# Reading the interface of a minibinder against MgrA

The target is the HTH-type transcriptional regulator MgrA: MSDQHNLKEQLCFSLYNAQRQVNRYYSNKVFKKYNLTYPQFLVLTILWDESPVNVKKVVTELALDTGTVSPLLKRMEQVDLIKRERSEVDQREVFIHLTDKSETIRPELSNASDKVASASSLSQDEVKELNRLLGKVIHAFDETKEK

The starting design is a 68-residue minibinder: HPTPFEEALEKHNAAVARYLSEGFPEEAKQEALAYLDLMLELAKPEDFEAMSDAFFFLSDALRYARNQ

The two are predicted to dock like this:
Amino acid sequence: MSDQHNLKEQLCFSLYNAQRQVNRYYSNKVFKKYNLTYPQFLVLTILWDESPVNVKKVVTELALDTGTVSPLLKRMEQVDLIKRERSEVDQREVFIHLTDKSETIRPELSNASDKVASASSLSQDEVKELNRLLGKVIHAFDETKEK
Amino acid sequence: HPTPFEEALEKHNAAVARYLSEGFPEEAKQEALAYLDLMLELAKPEDFEAMSDAFFFLSDALRYARNQ
């Protein structure tokens, strides 16, 4: 009886706790070595897949508010993880490039999903299915996709 | 004895709480963003988990406010 009415709370708590545990693991076990925070790592994963990228793509891909992206990128540039370049064609567009520093750390960090799978004992098929299911949850509440 | 990061985090969290509870005042937003910027500069490896949590929480609060 009481367990049935908690199904939504179980999902919400599971999502919250999973994110917290992943953040704790990477912050404490992986990112310390490179003086890197999790948001900075996520920006780098976008750039390692495609570089240079427009700042708008970072905002969209990470589902972030533009107000928090500016100080994040400013700090990343200060520590030489990225370079920002204003477009010569449209000066409202800002592009983000990898640096030698962020390219150097790429081989050790670019496969972060494999490290989560290994640490969690998930198979590759289970990781793919989990990502698919999480995508359904994300799309159900994604306000940028209204319409 | 709170560290400089922990002091900034406390003030950041207070600003975010005020932002959410008092109808999204612009001055609370700017205060929260200022402390976020300071926290990004001050964070040491032992702070990275809290830094990441605060970053995503503020981002979510700002997005929530935009949709109201």

The site on MgrA has a largely nonpolar center formed by Tyr38, Pro39, Leu64, Thr68 and Leu72. Around it lie Arg24, Phe31, Lys32, Thr37, Gln40, Arg75 and a loop carrying Asp65. The binder meets this surface mainly with helix 3, supported by helix 2.

All structures here are computed rather than measured, so read every effect on binding as a prediction. Each mutant is made from the best design so far, the baseline, and compared with it.

## 1. Aspartate 53 to glutamine, phenylalanine 56 to methionine

On binder helix 3, Asp53 hydrogen-bonds to target Asn23, and Phe56 rests against target Pro39, Leu42 and Leu64. My read of the prediction is a large loss in affinity.

The mutant cannot be placed reliably on MgrA. Flexible methionine may cover the nonpolar patch less well than a ring, but either mutation could be responsible.

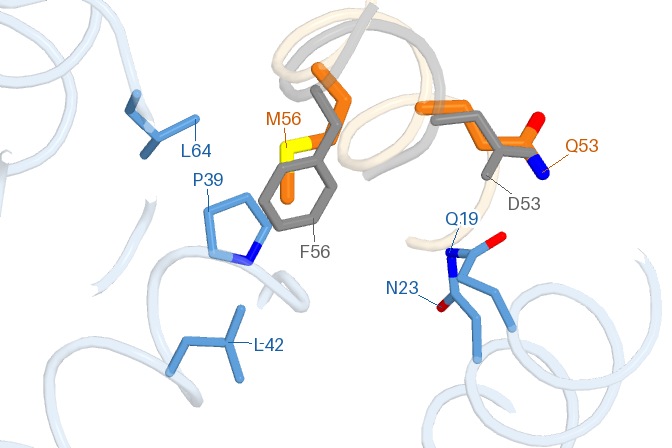
Phenylalanine 56 to methionine and aspartate 53 to glutamine, with old side chains gray, new ones orange, and target residues including Asn23, Pro39 and Leu64 blue. Only one of the repeated predictions is pictured each time, with dashes for its possible hydrogen bonds; the text follows the consensus of the predictions, so the two can differ.

## 2. Leucine 33 to serine, arginine 66 to lysine

Leu33 on helix 2 touches target Thr68, while Arg66 on helix 3 forms a salt bridge with target Asp65. For this mutant, we'd expect weaker binding than the baseline's.

No dependable complex emerges. Lysine keeps the charge, so the cost may lie in its different geometry or in the missing leucine.

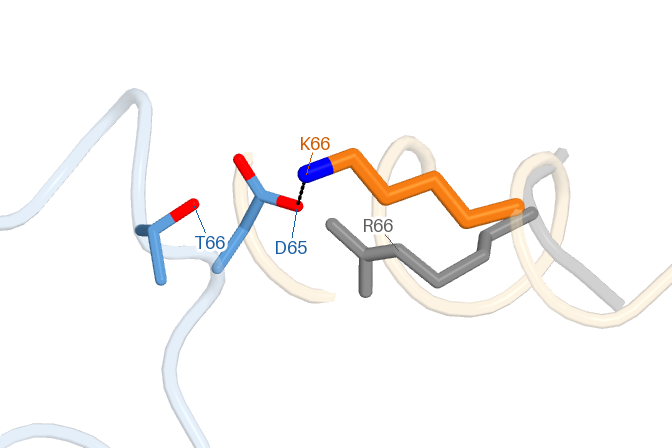
Arginine 66 to lysine, beside target Asp65 and Thr66.

## 3. Glutamate 49 to phenylalanine, leucine 62 to glutamine

On helix 3, Glu49 pairs with target Arg24 and makes a backbone hydrogen bond with target Asn23. Leu62 lies against target Asp65. Predicted binding comes out far weaker than the baseline's.

The new contacts are uncertain, but phenylalanine cannot form a salt bridge, which plausibly contributes.

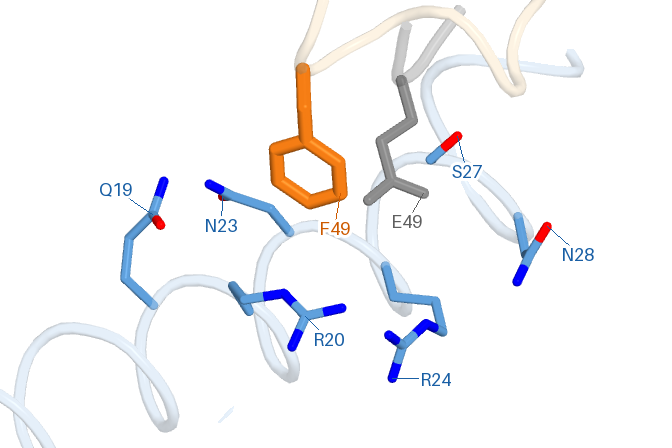
Glutamate 49 to phenylalanine, near target Arg20, Asn23 and Arg24.

## 4. Aspartate 37 to isoleucine, phenylalanine 48 to tyrosine, arginine 63 to leucine

Asp37 on helix 2 touches target Pro71 and pairs with target Lys74. On helix 3, Phe48 covers target Asn35 through Thr37, and Arg63 lies along target Ala63 through Asp65. This binder is predicted to grip the target much worse.

With no trustworthy placement, we cannot divide the loss among the mutations.

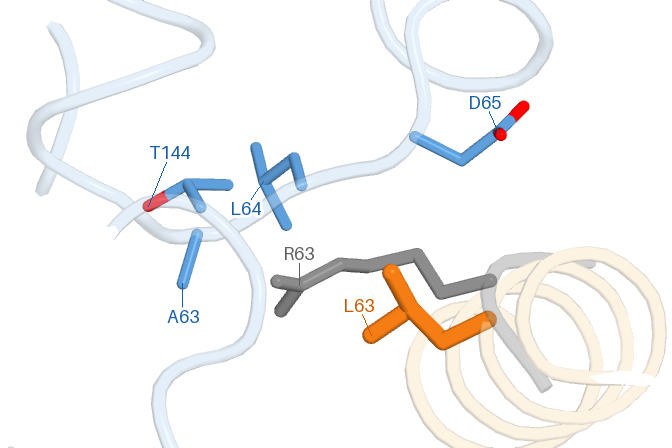
Arginine 63 to leucine, overlaid on the baseline's pose near target Ala63, Leu64 and Asp65.

## 5. Glutamate 49 to lysine, arginine 63 to lysine

Binder Glu49 pairs with target Arg24, and binder Arg63 hydrogen-bonds to the backbone of target Ala63. If both become lysine, the binder is expected to bind far worse.

The model finds no convincing arrangement. Repulsion between Lys49 and target Arg24 is a reasonable guess.

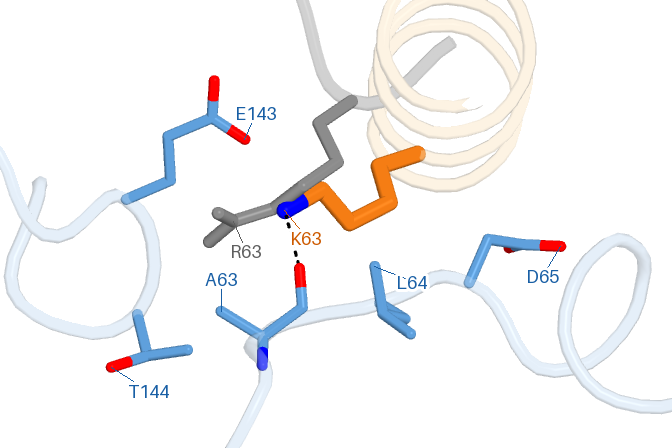
Arginine 63 to lysine, near target Ala63, Asp65 and Glu143.

## 6. Phenylalanine 48 to leucine, serine 59 to asparagine

Phe48 sits on target Asn35, Leu36 and Thr37. Ser59, also on helix 3, touches target Thr68 and hydrogen-bonds to the backbone of target Asp65. My read here is a predicted gain in affinity, and this mutant becomes the baseline.

Leu48 keeps the old partners and adds target Phe31. Asn59 retains serine's contacts, touches target Leu64, and adds hydrogen bonds to the target's Thr68 and Ala63 backbone, although binder Phe56 loses Leu64. An amide reaches farther than a hydroxyl and offers more bonding groups, which may suit this loop, but neither mutation is tested alone.

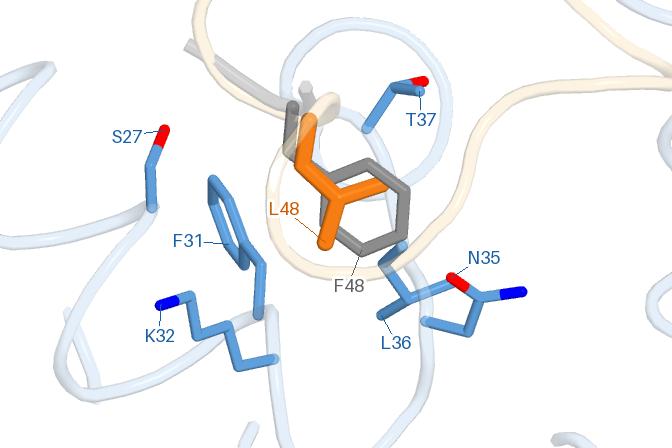
Phenylalanine 48 to leucine, among target Phe31, Asn35, Leu36 and Thr37.

## 7. Leucine 33 to aspartate, lysine 44 to arginine

Leu33 now only grazes target Gly67, and Lys44, in a binder loop, brushes target Asn35. We'd expect this mutant to bind far more weakly than the baseline.

It has no reliable docked position, and such light original contacts do not explain the loss.

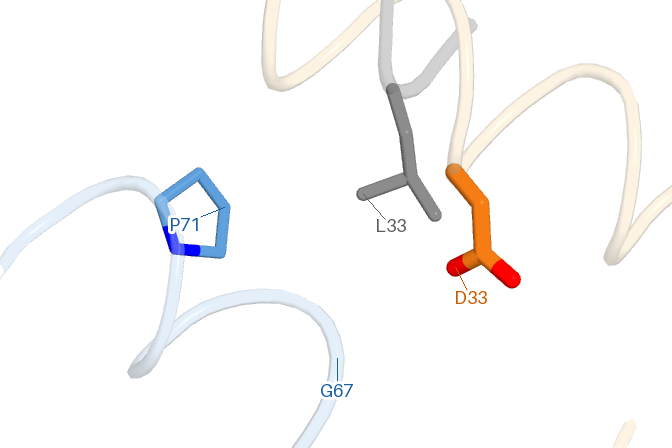
Leucine 33 to aspartate, near target Gly67 and Pro71.

## 8. Methionine 51 to tyrosine, serine 52 to aspartate

On helix 3, Met51 touches target Thr37, and Ser52 hydrogen-bonds to the backbone of target Tyr38. Computed binding comes out stronger, so both mutations enter the baseline.

Tyr51 stays on Thr37, while Asp52 keeps the hydrogen bond and also presses against Tyr38. Binder Phe56 gains target Tyr38 and Leu64, though binder Leu40 and Leu48 shed some contacts. A carboxylate is a good acceptor for a backbone NH, which may help, but tyrosine could contribute too.

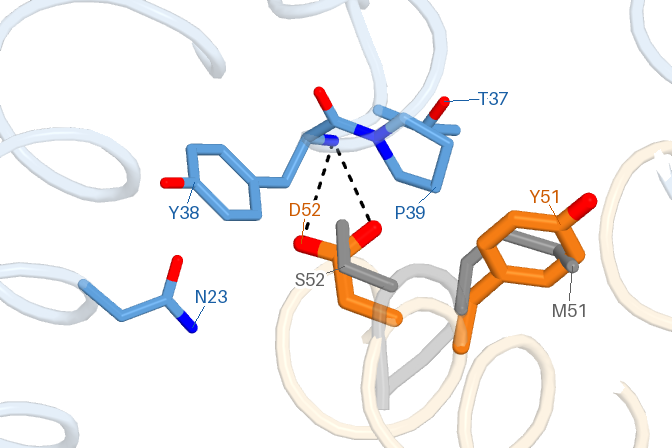
Serine 52 to aspartate and methionine 51 to tyrosine, beside target Thr37, Tyr38 and Pro39.

## 9. Proline 45 to alanine, asparagine 59 to serine

Pro45 starts helix 3 against target Lys32, and Asn59 bonds to the target's Thr68 and Asp65 backbone. In the model, this binder grips the target much worse.

Its placement is unresolved. Returning to serine may sacrifice the amide's extra bonding, and removing proline may loosen the start of the helix.

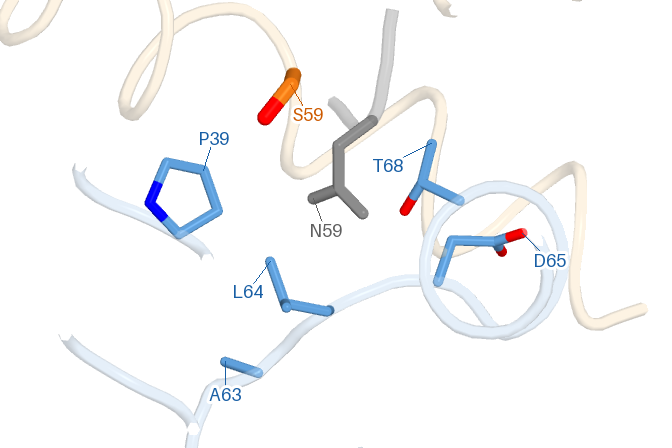
Asparagine 59 to serine, overlaid on the baseline's pose near target Leu64, Asp65 and Thr68.

## 10. Glutamate 41 to glycine, leucine 58 to alanine, leucine 62 to lysine

Glu41 on helix 2 skims target Arg75. On helix 3, Leu58 touches target Thr68, and Leu62 covers target Asp65 and Gly67. If these mutations are made, binding is predicted to be far worse.

Ala58 has no lasting contact, while Lys62 keeps Asp65 and bonds to Thr68. Binder Arg66 loses a hydrogen bond to target Thr66. Reduced leucine packing and a helix-destabilizing glycine may outweigh a new salt bridge from binder Asp37 to target Arg75.

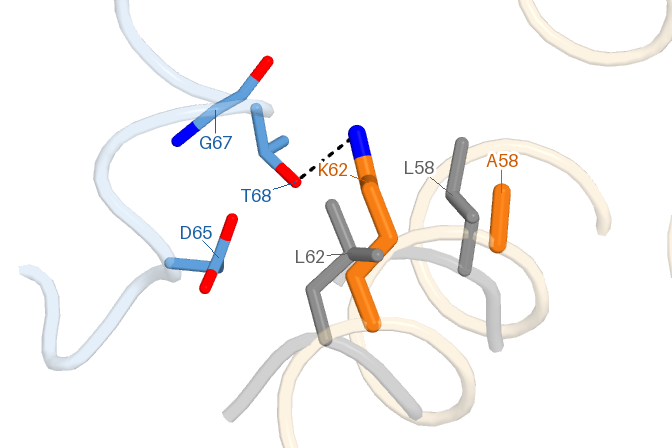
Leucine 62 to lysine and leucine 58 to alanine, by target Asp65, Gly67 and Thr68.

## 11. Leucine 33 to serine, aspartate 52 to threonine

Leu33 lightly touches target Gly67 and Pro71, and Asp52 bonds to the backbone of target Tyr38. I read this prediction as a loss in affinity.

Ser33 just reaches Pro71. Thr52 touches Tyr38 without the hydrogen bond, and binder Phe56 loses target Tyr38 and Pro39. Position 52 may therefore help seat that ring, although Ser33 also appears in the unfavorable mutant 2.

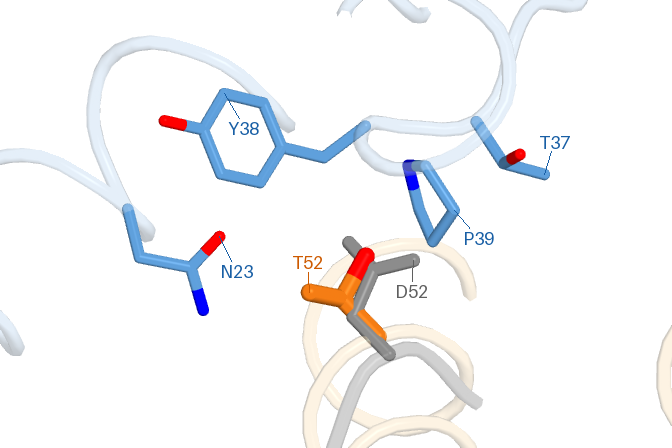
Aspartate 52 to threonine, beside target Thr37, Tyr38 and Pro39.

## 12. Histidine 12 to phenylalanine, leucine 40 to tyrosine, alanine 43 to valine

Leu40 on helix 2 leans on target Arg75. His12 on helix 1 and Ala43 in a loop have no consistent target partner. This mutant is expected to bind more strongly, and it becomes the baseline.

Tyr40 keeps Arg75, reaches target Thr37 and Gln40, and hydrogen-bonds to that glutamine. Binder Asp37 now pairs with Arg75, and binder Leu48 picks up Thr37. A long ring with a polar tip seems suited to this polar edge, though Phe12 and Val43, still away from the interface, could act through the fold.

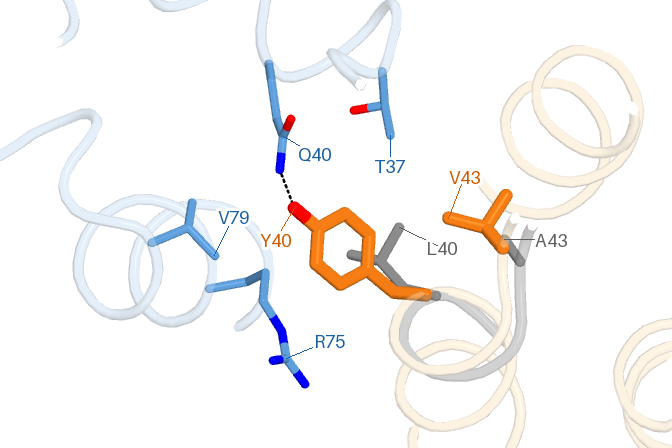
Leucine 40 to tyrosine and alanine 43 to valine, with target Thr37, Gln40 and Arg75.

## 13. Tyrosine 51 to arginine, phenylalanine 55 to valine, arginine 66 to glutamate

Tyr51 touches target Thr37, and Phe55, midway along helix 3, nestles among target Pro39, Leu64, Thr68 and Leu72. Arg66 engages target Asp65 and Thr66. Modeled binding comes out far weaker than the baseline's.

No credible complex remains to inspect. Valine probably underfills the nonpolar center, and Glu66 may repel Asp65.

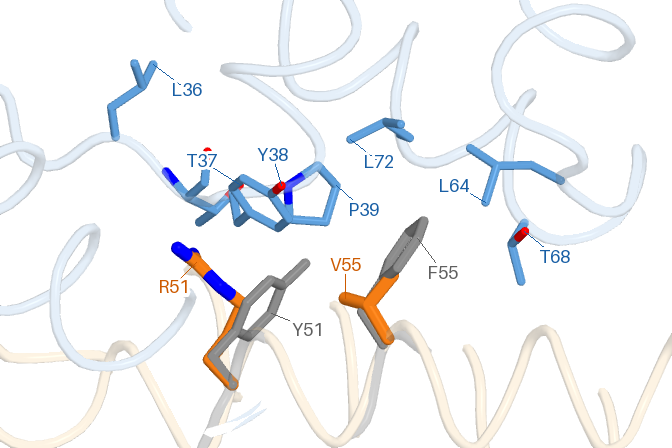
Phenylalanine 55 to valine and tyrosine 51 to arginine, overlaid on the baseline's pose near target Thr37, Pro39, Leu64 and Leu72.

## 14. Asparagine 13 to glutamine, alanine 14 to aspartate

Neither of these helix 1 residues holds a target contact. This binder is predicted to grip about the same, so the baseline stays.

The replacements also remain clear of MgrA, which probably explains the tolerance.

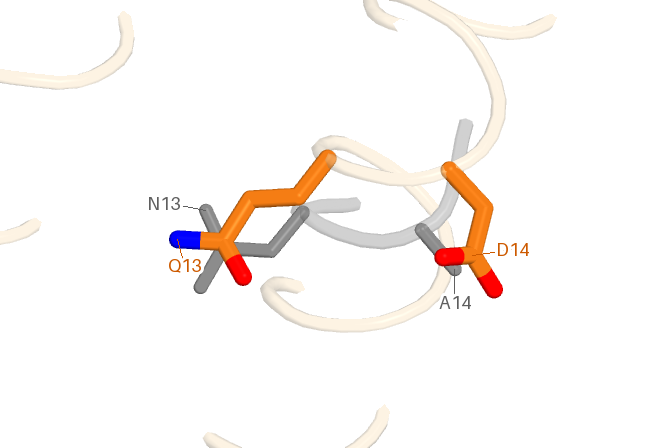
Asparagine 13 to glutamine and alanine 14 to aspartate, with no target residue near enough to draw.

## 15. Threonine 3 to serine, leucine 20 to valine

Thr3 in a loop and Leu20 on helix 1 lie outside the interface. If both are mutated, the binder is expected to bind about equally well.

Neither new residue engages the target, and the fold presumably absorbs these conservative changes. They are not carried forward.

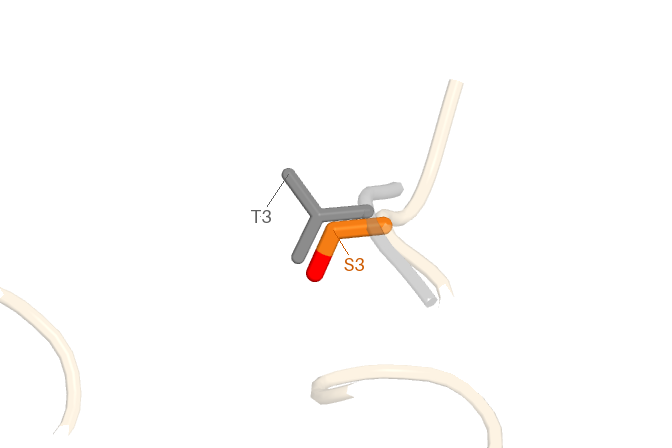
Threonine 3 to serine, with no target residue close enough to show.

## 16. Leucine 48 to threonine, asparagine 67 to lysine

Leu48 now contacts target Phe31, Lys32 and Thr37. Asn67, at the end of helix 3, grazes target Glu143. My read is no real difference in predicted affinity, and the baseline stands.

Thr48 keeps only Phe31, Lys67 remains marginal, and binder Phe56 loses target Leu64. Those lost contacts appear dispensable here.

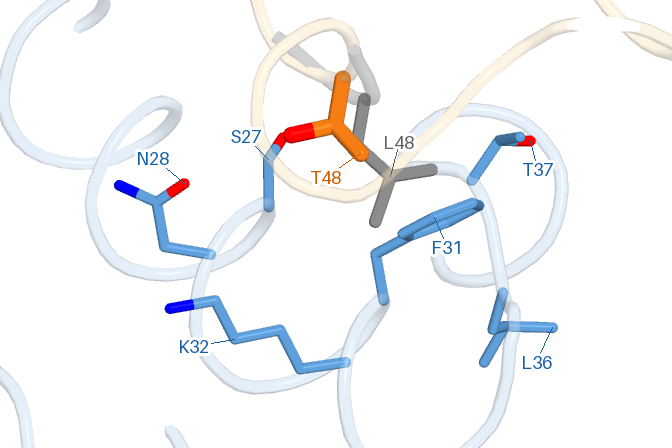
Leucine 48 to threonine, near target Phe31, Lys32 and Thr37.

## 17. Leucine 48 to aspartate, aspartate 53 to leucine

Leu48 has the same partners, while Asp53 no longer holds a regular target contact. For this mutant, we'd expect weaker binding than the baseline's.

Neither new residue settles against MgrA. Binder Phe56 loses target Leu64, but that also happens in mutant 16. A likelier cost is placing a carboxylate near nonpolar target Phe31, though Leu53 may contribute.

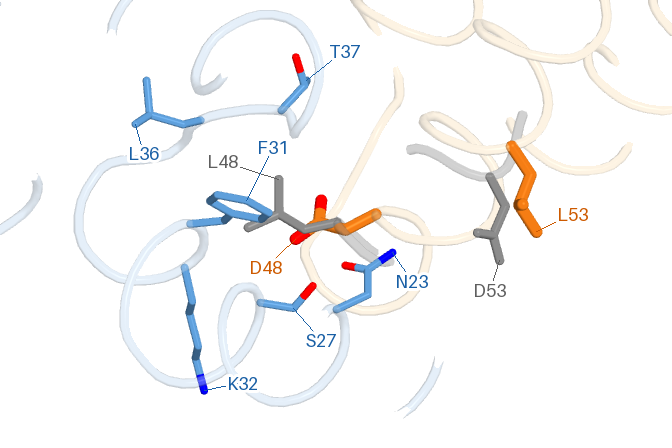
Leucine 48 to aspartate and aspartate 53 to leucine, with target Asn23, Phe31 and Lys32.

## 18. Leucine 48 to phenylalanine, phenylalanine 56 to tryptophan, arginine 66 to histidine

Leu48 sits by target Phe31, Phe56 covers target Tyr38, Pro39 and Leu64, and Arg66 engages target Asp65 and Thr66. Predicted binding comes out far weaker than the baseline's.

Phe48 touches only target Asn35, and Trp56 loses Tyr38. His66 hydrogen-bonds to Asp65 but lacks the salt bridge and the bond to Thr66, and binder Arg63 loses its backbone bond. Both ill-fitting larger rings and the lost charge could matter.

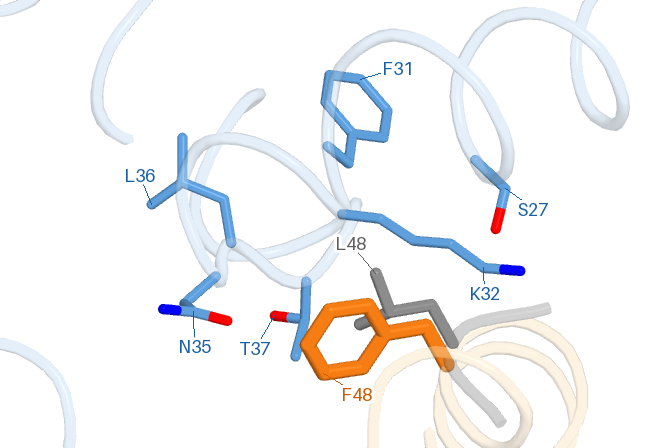
Leucine 48 to phenylalanine, near target Phe31, Asn35 and Thr37.

## 19. Leucine 48 to histidine, arginine 63 to tryptophan

Leu48 meets target Phe31, Lys32 and Thr37, while Arg63 bonds to the target's Ala63 backbone and touches its Asp65. The modeled grip is about the same, leaving the baseline unchanged.

His48 rests on target Ser27 and Phe31, and Trp63 only brushes Asp65. This suggests that the hydrogen bond from Arg63 is not essential in this design.

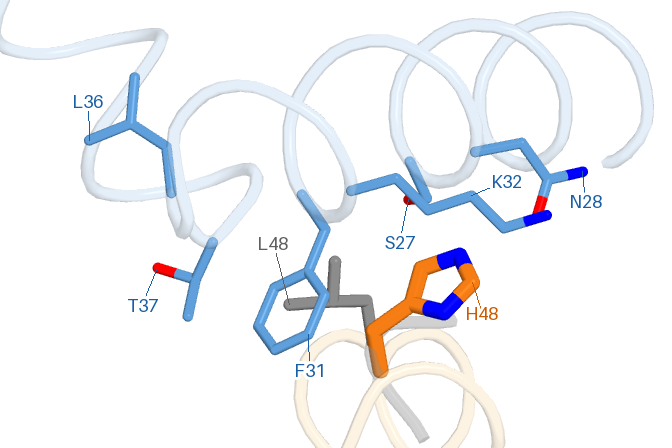
Leucine 48 to histidine, near target Ser27, Phe31 and Lys32.

## What MgrA asks of a binder

The best design is mutant 12, which also carries the mutations of mutants 6 and 8. It is predicted to bind far better than the start, through a confidently modeled interface.

Its sequence is: HPTPFEEALEKFNAAVARYLSEGFPEEAKQEALAYLDLMYELVKPEDLEAYDDAFFFLNDALRYARNQ

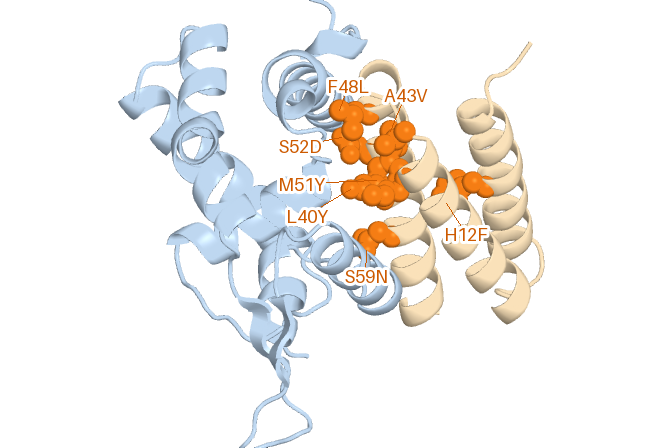
The final complex, with MgrA pale blue, the binder pale orange, and side chains that differ from the start as orange spheres.

Because every mutant combines changes, preferences at single positions are inferences. The predictions favor phenylalanines at binder positions 55 and 56 over the nonpolar center, with leucines at 58 and 62 alongside. They also favor polar side chains that bond to the target's backbone: Asp52 to Tyr38, and Asn59 to Asp65.

At the rim, the favored design sets binder Tyr40 against target Gln40 and binder Tyr51 against target Thr37. Its charges complement the site, with Glu49 facing target Arg24, Asp37 and Glu41 facing target Arg75, and Arg66 facing target Asp65. Binder position 48 appears to accept leucine, threonine or histidine, all of which reach target Phe31, and positions 63 and 67 also allow some freedom.

The predictions argue against shrinking the central nonpolar side chains, enlarging Phe56, reversing the paired charges, putting aspartate at binder positions 33 or 48, or giving up the hydrogen bonds made by Asp52 and Asn59.